# Fitting a nanobody to a YXWGXW repeat protein

The surface this nanobody covers is an exposed strand of valines and isoleucine, bordered by prolines, tryptophans and positively charged side chains. It belongs to the target, a YXWGXW repeat-containing protein from Calditrichota.

Target sequence: MKKLSFYIVALIFLSGAFMPARAQIVVKTKPLRPRVVVIKPAQPGSNYVWIAGHWVVKNHRYVWKKGRWVKARPHQKWLNGHWKKNRRGWVWVPGRWMKI

Starting nanobody: QVQLVESGGGLVQAGDSLRLSCAASGRTSSIKDMAWFRQAPGKEREFVAAIDWSDGTLYYADSVRGRFTISKDNAKNTVNLRMNSLKSEDTAIYYCAASLRDDELFVGRTSFYNYWGQGTQVTVSS

Predicted structure:
């Protein structure tokens, strides 16, 4: 009794599926920021908070995301992300909501 | 296709104001950003100002910040550049440009823009 050998490489396509952004990779130099003066759009309402332009990880690289207005969360304030230096280089610390 | 037509250029004195307009026509629903660039004799074309067509974010070169104001007329697919406190250094051909992409890192780069007007001359005499 001989089993069929599968010589066909299974093509696992993850096309159109994006993994959630991972918080961190380490880079030797910080990526370029926009080199223009940015004027944020008008606030949509008093219950909105500005999320500043920031980095996210996509395909093992930092990708820039422009700022946007989002609804405030009750009893929380938004803390913007920032670069943190360590021994091996720079890592982006994502923004977060903080209870107050 | 998108067509861009600038108007409003001319000869003015230093300290004067001038208003440029750029009318967009054709497939304007695909436009993401509109911008003004300028080119002085012997220089490369340089970024002046841009507006994100959907959310209204404004962008300025540092050299024109506080003197120039970009705006759009939502009803007419028109972007305007109001230029106050003009200097001889502002003498250039001013070009309107449109991009089908929204990328804040590259909004100041000529290669980011798909469509260009023919330009309008602004001359500032001292």
């Amino acid at each position: 009794m001989k089993k069929l050998s599968f010589y066909i490489v299974a093509l696992i396509f993850l096309s159109g599926a994006f993994m959630p952004a991972r918080a961190q990779i380490v880079v030797k130099t910080k990526p370029l920021r926009p080199r223009v003066v940015v004027i944020k759009p008008a606030q949509p309402g008093s219950n909105y908070v500005w999320i500043a332009g920031h980095w996210v990880v996509k395909n093992h690289r930092y990708v820039w995301k422009k700022g946007r207005w989002v609804k405030a969360r009750p009893h929380q304030k938004w803390l913007n992300g920032h670069w943190k230096k360590n021994r091996r280089g720079w890592v982006w610390v994502p923004g977060r909501w903080m209870k107050i | 296709q998108v067509q861009l037509v600038e108007s409003g250029g001319g000869l003015v004195q230093a300290g004067d104001s001038l208003r440029l307009s750029c009318a967009a026509s054709g497939r304007t629903s695909s436009i993401k950003d509109m911008a003004w660039f300028r080119q002085a004799p012997g220089k490369e074309r340089e970024f002046v100002a841009a507006i994100d067509w959907s959310d209204g974010t404004l962008y300025y070169a540092d050299s024109v910040r506080g003197r120039f104001t970009i705006s759009k007329d939502n009803a007419k697919n028109t972007v305007n550049l109001r230029m106050n406190s003009l200097k001889s250094e502002d003498t250039a051909i001013y070009y309107c440009a449109a991009s089908l992409r929204d990328d804040e890192l590259f909004v100041g780069r000529t290669s980011f823009y798909n469509y260009w007007g023919q330009g309008t001359q602004v001359t500032v005499s001292s």

Residues are numbered sequentially along each chain, without an antibody numbering scheme. At the start, the binder's L58 and Y60 form backbone hydrogen bonds with the target's I39 and V37, while CDR3 reaches the target's W55 and W64.

Each trial alters the current lead, meaning the best design so far. All structures and binding outcomes here are computed by a predictive model, and none is measured.

## L to P at position 58

What does proline do in this stretch of CDR2? It is predicted to diminish binding greatly. The binder's L58 rests against the target's I39 and pairs with its backbone, whereas the variant cannot be placed reliably. Proline lacks a backbone NH and restricts the chain's shape, so it probably disrupts the pairing.

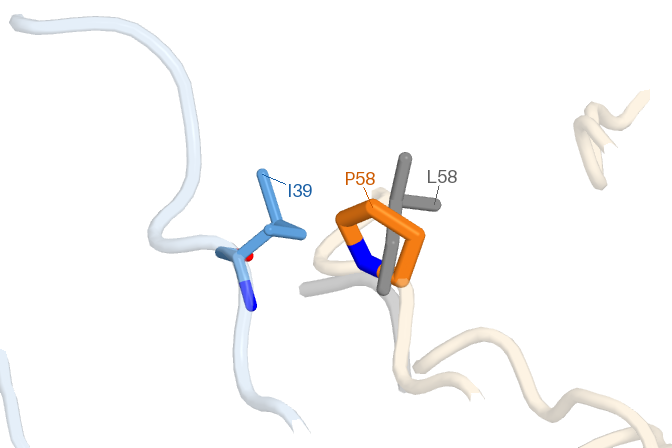
L to P at position 58 beside target I39, with the old side chain gray, the new one orange and the target blue. In every panel, a dashed line is a polar contact in that particular model; the description keeps to bonds found in a majority of the models.

## L to K at position 105

Can lysine stand in for this CDR3 leucine? Computed binding goes down. The binder's L105 nestles among the target's R33, P34, W55 and W64, while lysine only grazes P34. A positive charge likely suits neither the nonpolar rings nor the neighboring arginine.

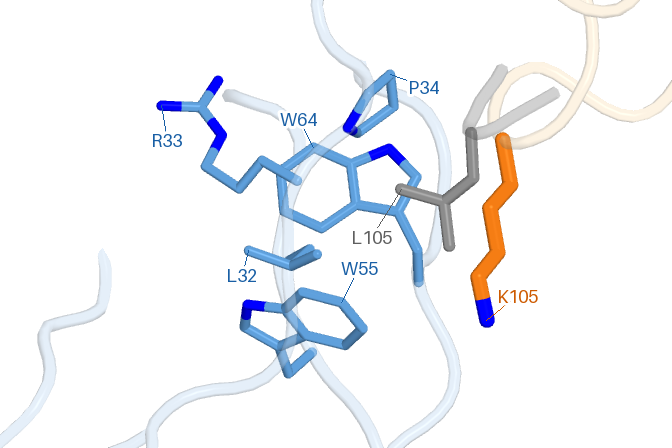
L to K at position 105, with target R33, P34, W55 and W64.

## Y to H at position 59

How does a smaller ring fare here? The variant is far less likely to bind, by the model. The binder's Y59 covers the target's V36 and V38 and hydrogen bonds to its K66. With histidine, no dependable arrangement emerges, perhaps because the ring is too small and polar to cover those valines.

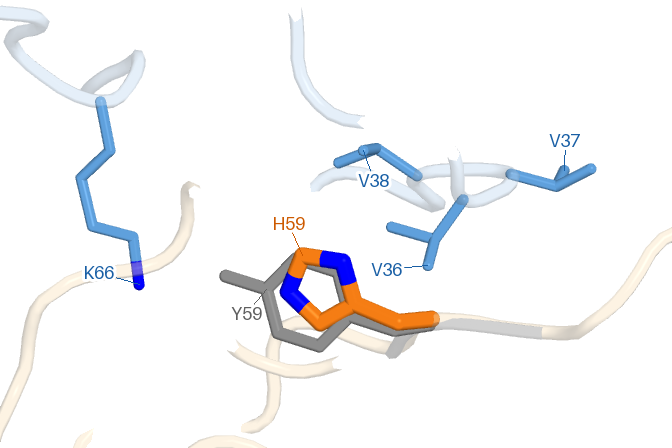
Y to H at position 59, overlaid on the earlier pose near target V36, V38 and K66.

## Y to E at position 59, L to Y at position 105

What if an acid enters CDR2 and an aromatic ring enters CDR3? The pair is expected to hurt badly. Both original residues lie on hydrophobic parts of the target, and the model is unsure where this variant sits. Charge beside the valines or crowding near the tryptophans could be responsible.

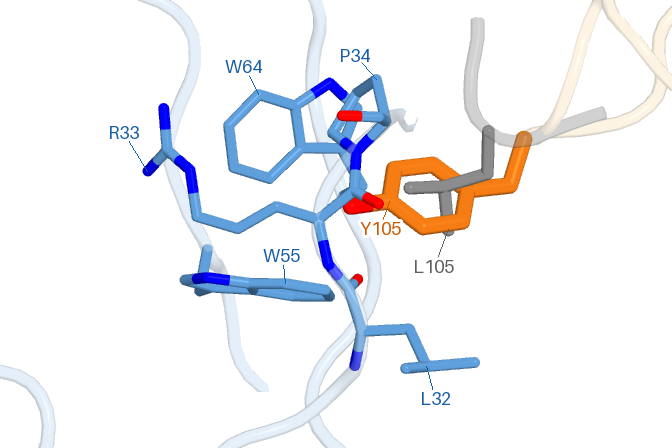
L to Y at position 105, overlaid on the earlier pose near target P34, W55 and W64.

## Y to L at position 59

Does a purely hydrophobic side chain suit this spot? It gives a poorer predicted binder, though the drop is smaller than with histidine. The pose is again uncertain, so any explanation is tentative: leucine may suit the target's valines chemically but lack tyrosine's breadth and reach.

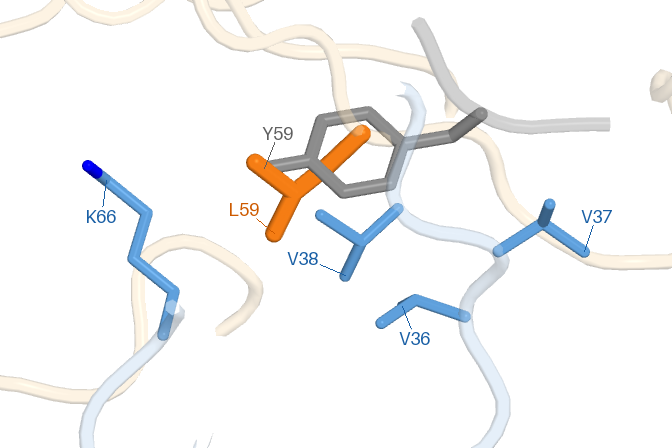
Y to L at position 59, with target V36, V38 and K66.

## D to L at position 52, Y to S at position 59

What comes of combining leucine and serine in CDR2? Computed binding falls sharply, and no convincing complex forms. The changes remove both the acid that binder D52 offers to target K66 and the ring covering the target's valines. Their shares of the loss cannot be separated.

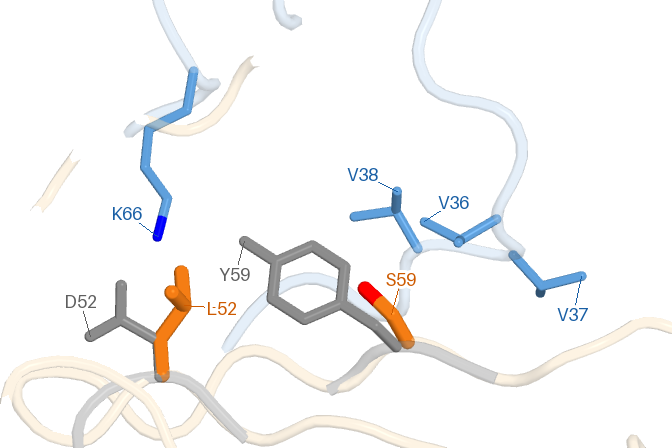
D to L at position 52 and Y to S at position 59, overlaid near target V36, V38 and K66.

## D to N at position 55

Can a neutral amide replace this acid? The change is expected to hurt. The binder's D55 forms a salt bridge with target K66, whereas asparagine merely brushes target P41. Binder D33 picks up a bridge to that lysine, but binder Y59 loses contact with target V36, so the rearrangement apparently fails to compensate.

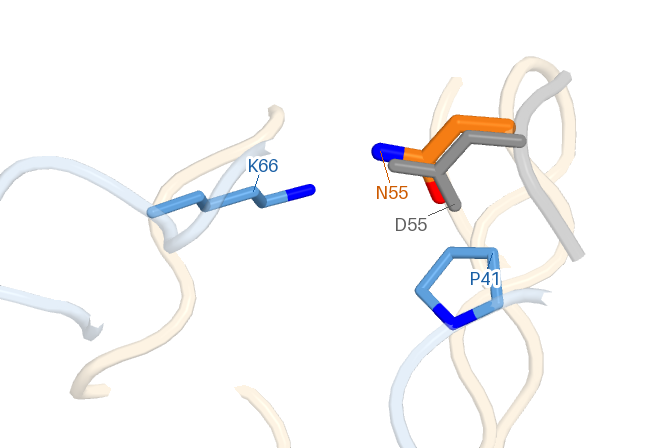
D to N at position 55, with target P41 and K66.

## D to V at position 33

What does valine bring to CDR1? It is predicted to boost binding, and this variant replaces the starting design as the current lead. Neither the old residue nor the new one touches the target consistently, so the contacts do not explain the gain.

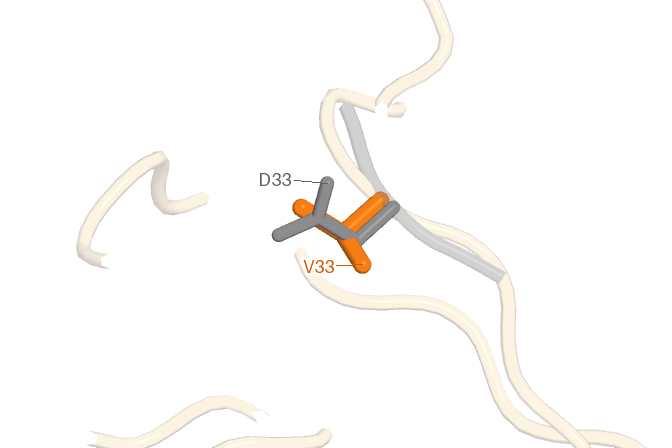
D to V at position 33, with no target residue close enough to draw.

## G to M at position 56, E to T at position 104

How do methionine in CDR2 and threonine in CDR3 fare together? They make a poorer predicted binder. The binder's E104 hydrogen bonds to target W64 and lies against target P34 and K66, while the shorter threonine hardly reaches K66. Methionine loses glycine's faint touch on target P41, and binder T57 loses its hydrogen bond to target K66. Either change may contribute.

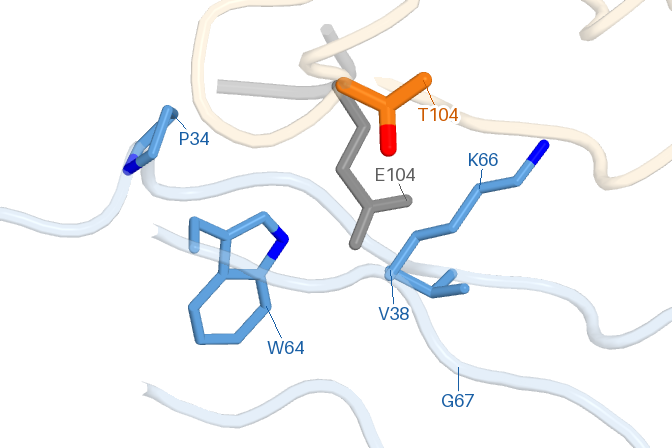
E to T at position 104, with target P34, W64 and K66.

## Y to S at position 59, G to A at position 108, R to T at position 109

What happens when serine accompanies two CDR3 changes? By the model, binding becomes much less likely. The binder's G108 skims target V36, and its R109 sits near the like charge of target R35. Removing that repulsion might be useful, but the variant has no trustworthy pose. Given the earlier trials, losing binder Y59 is the main suspect, although it is not isolated here.

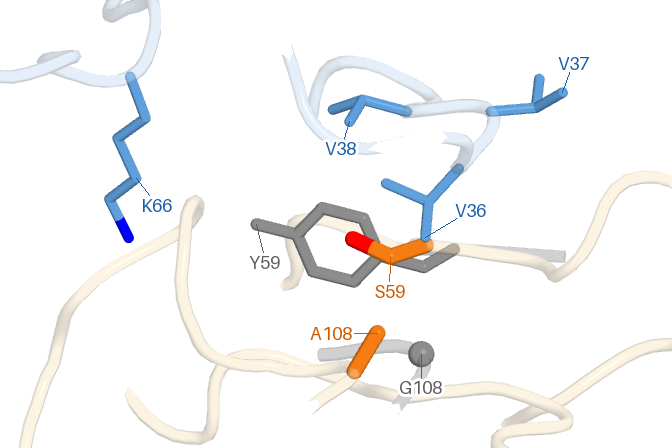
Y to S at position 59 and G to A at position 108, with target V36, V38 and K66.

## L to I at position 58, G to N at position 108

What about a leucine isomer together with asparagine in place of glycine? Computed binding goes up, and both changes join the current lead. The binder's I58 preserves the backbone hydrogen bond and packing with target I39. Its N108 now rests against target V36, which glycine scarcely reaches, so better coverage of that valine may explain the gain.

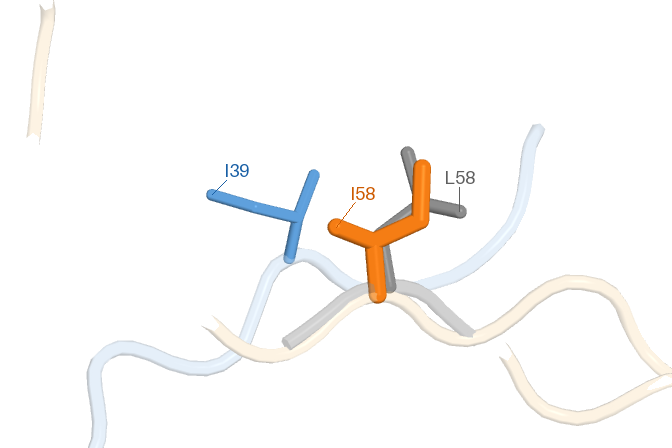
L to I at position 58, beside target I39.

## I to L at position 58

Does restoring leucine matter? Predicted binding is about the same, and the current lead keeps I58. Both isomers make the same contacts with target I39. Because binder N108 stays in place, this reversal points to asparagine as the main source of the preceding gain.

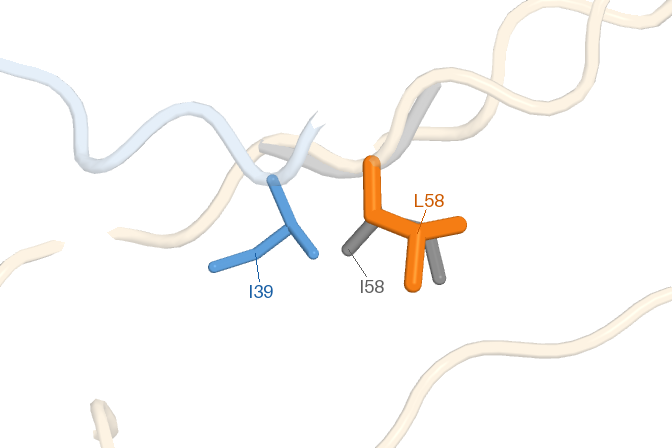
I to L at position 58, beside target I39.

## T to I at position 57

Is a hydroxyl worth trading for more hydrocarbon? The trade is expected to help, and isoleucine is carried forward. The binder's T57 offers a hydrogen bond to target K66, whereas I57 fits against the target's P41, W50 and K66. Two rings and lysine's carbon chain form a largely nonpolar patch, which plausibly rewards packing more than the lost bond.

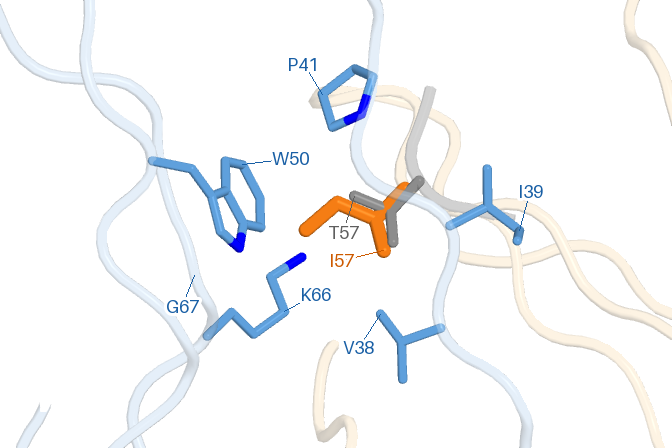
T to I at position 57, with target P41, W50 and K66.

## D to E at position 52, I to L at position 57

How do two conservative swaps play out? Together they are predicted to diminish binding. The binder's E52 keeps the salt bridge to target K66 and also leans on it, while L57 meets the same target residues as isoleucine. The contacts show no clear cause for the decline.

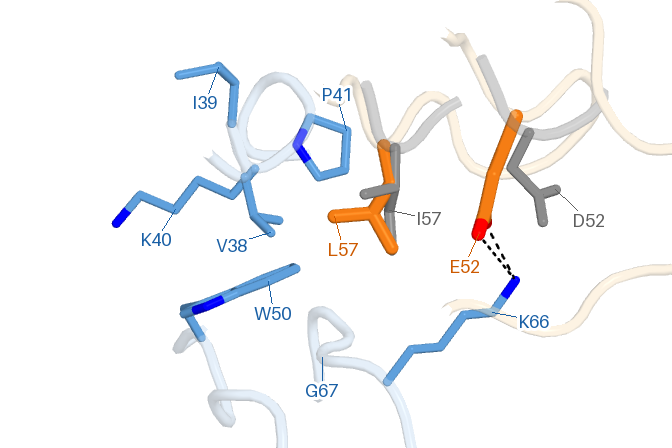
D to E at position 52 and I to L at position 57, with target P41, W50 and K66.

## E to V at position 104

Can valine take over from this CDR3 glutamate? The model finds the variant less likely to bind. Valine still touches target K66 but loses both the hydrogen bond and the packing with target W64. As the earlier threonine variant also suggests, this position seems to need a long side chain that can accept a hydrogen bond.

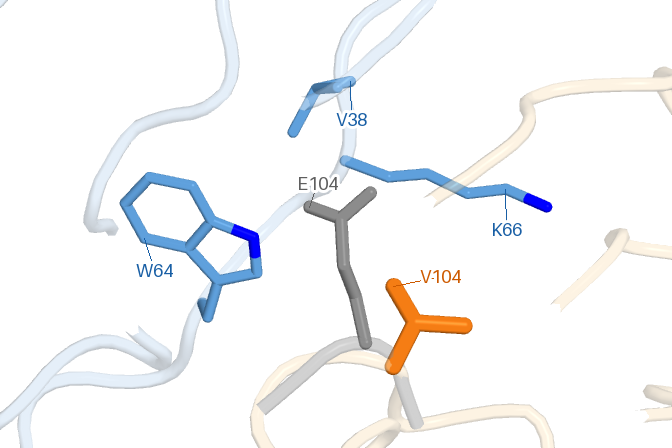
E to V at position 104, with target V38, W64 and K66.

## D to S at position 52, G to N at position 56, F to L at position 112

What follows from two neutral polar residues in CDR2 and a leucine in CDR3? The result is a better predicted binder, and all three enter the current lead. The binder's S52 replaces the salt bridge to target K66 with a hydrogen bond. Its N56 lightly touches target I39 as well as P41, while position 112 still has no lasting contact.

Elsewhere, binder D102 settles against target K66, and binder V107 against target V36. This closer CDR3 fit may account for the gain, but no single change can claim it.

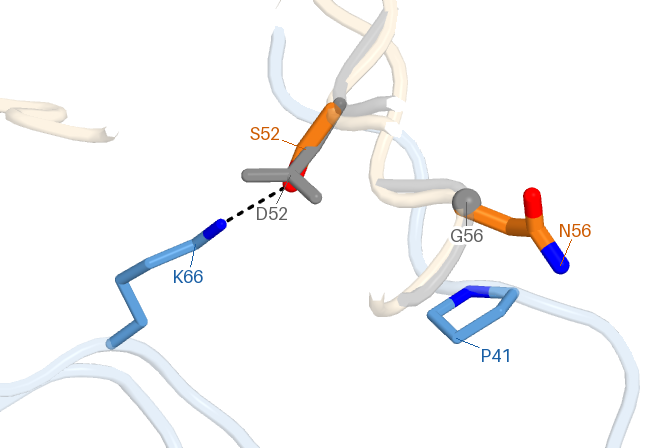
D to S at position 52 and G to N at position 56, with target P41 and K66.

## N to D at position 108

Does a negative charge make a difference here? Computed binding holds about level, so the current lead retains N108. Aspartate keeps the contact with target V36 and adds one with target P34. Filling this space may matter more than charge.

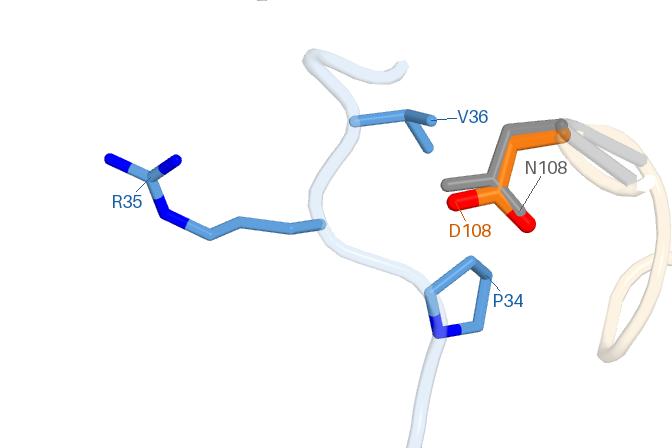
N to D at position 108, with target P34, R35 and V36.

## D to P at position 55, I to F at position 57, L to M at position 105

How do three nonpolar replacements work together? Predicted binding is essentially unchanged, and none is kept. The binder's P55 gives up the salt bridge to target K66 and rests on target P41. Its F57 extends isoleucine's contacts to the target's V38, K40 and G67, and its M105 adds target P34 to leucine's. A hydrogen bond to target K66 also shifts from binder S52 to Y59. The broader packing may offset the lost charge pair.

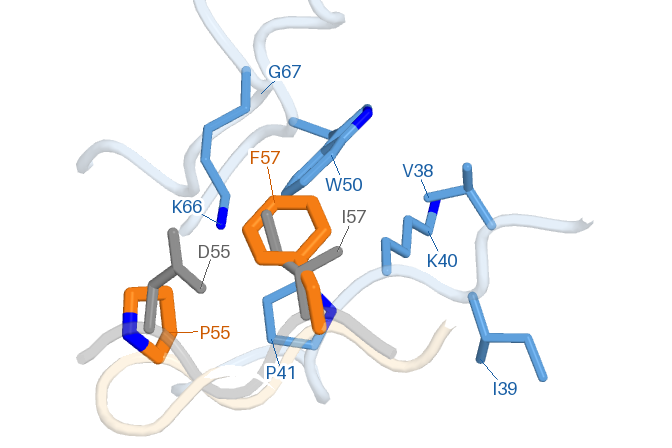
D to P at position 55 and I to F at position 57, with target V38, P41, W50 and K66.

## The resulting design

The best design overall is the current lead: QVQLVESGGGLVQAGDSLRLSCAASGRTSSIKVMAWFRQAPGKEREFVAAISWSDNIIYYADSVRGRFTISKDNAKNTVNLRMNSLKSEDTAIYYCAASLRDDELFVNRTSLYNYWGQGTQVTVSS

It carries V33, S52, N56, I57, I58, N108 and L112. It is a far better predicted binder than the starting nanobody, and the model is confident in its interface.

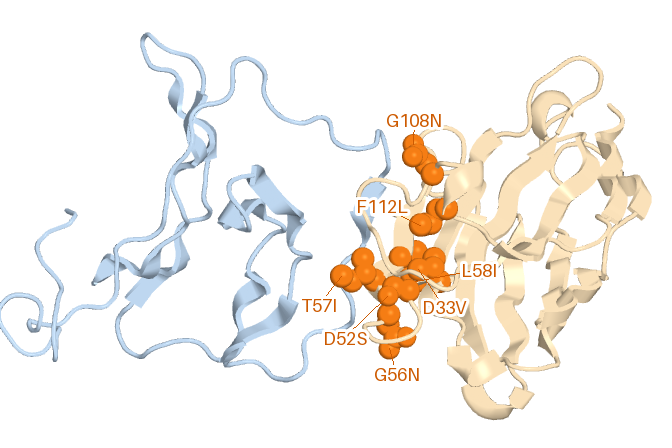
The final complex, with the target pale blue, the binder pale orange and the changed side chains as orange spheres.

## What this target wants from a binder

The predictions favor backbone pairing between binder positions 58 and 60 and the target's I39 and V37, with leucine or isoleucine at 58. Around that pairing they favor nonpolar cover: tyrosine at 59 over target V36 and V38, isoleucine at 57 against target P41 and W50, and leucine at 105 against target W55 and W64. Asparagine or aspartate at 108 joins the binder's F47 and V107 around target V36.

The favored polar contacts center on the target's K66 and W64. Binder D55 and D102 form salt bridges with the lysine and binder S52 hydrogen bonds to it, while binder E104 reaches the tryptophan. An acid at 52 is dispensable, at least alongside the accompanying changes.

In the binder, the predictions argue against proline at 58, replacing Y59, lysine at 105, shortening E104, or neutralizing D55 without compensating contacts.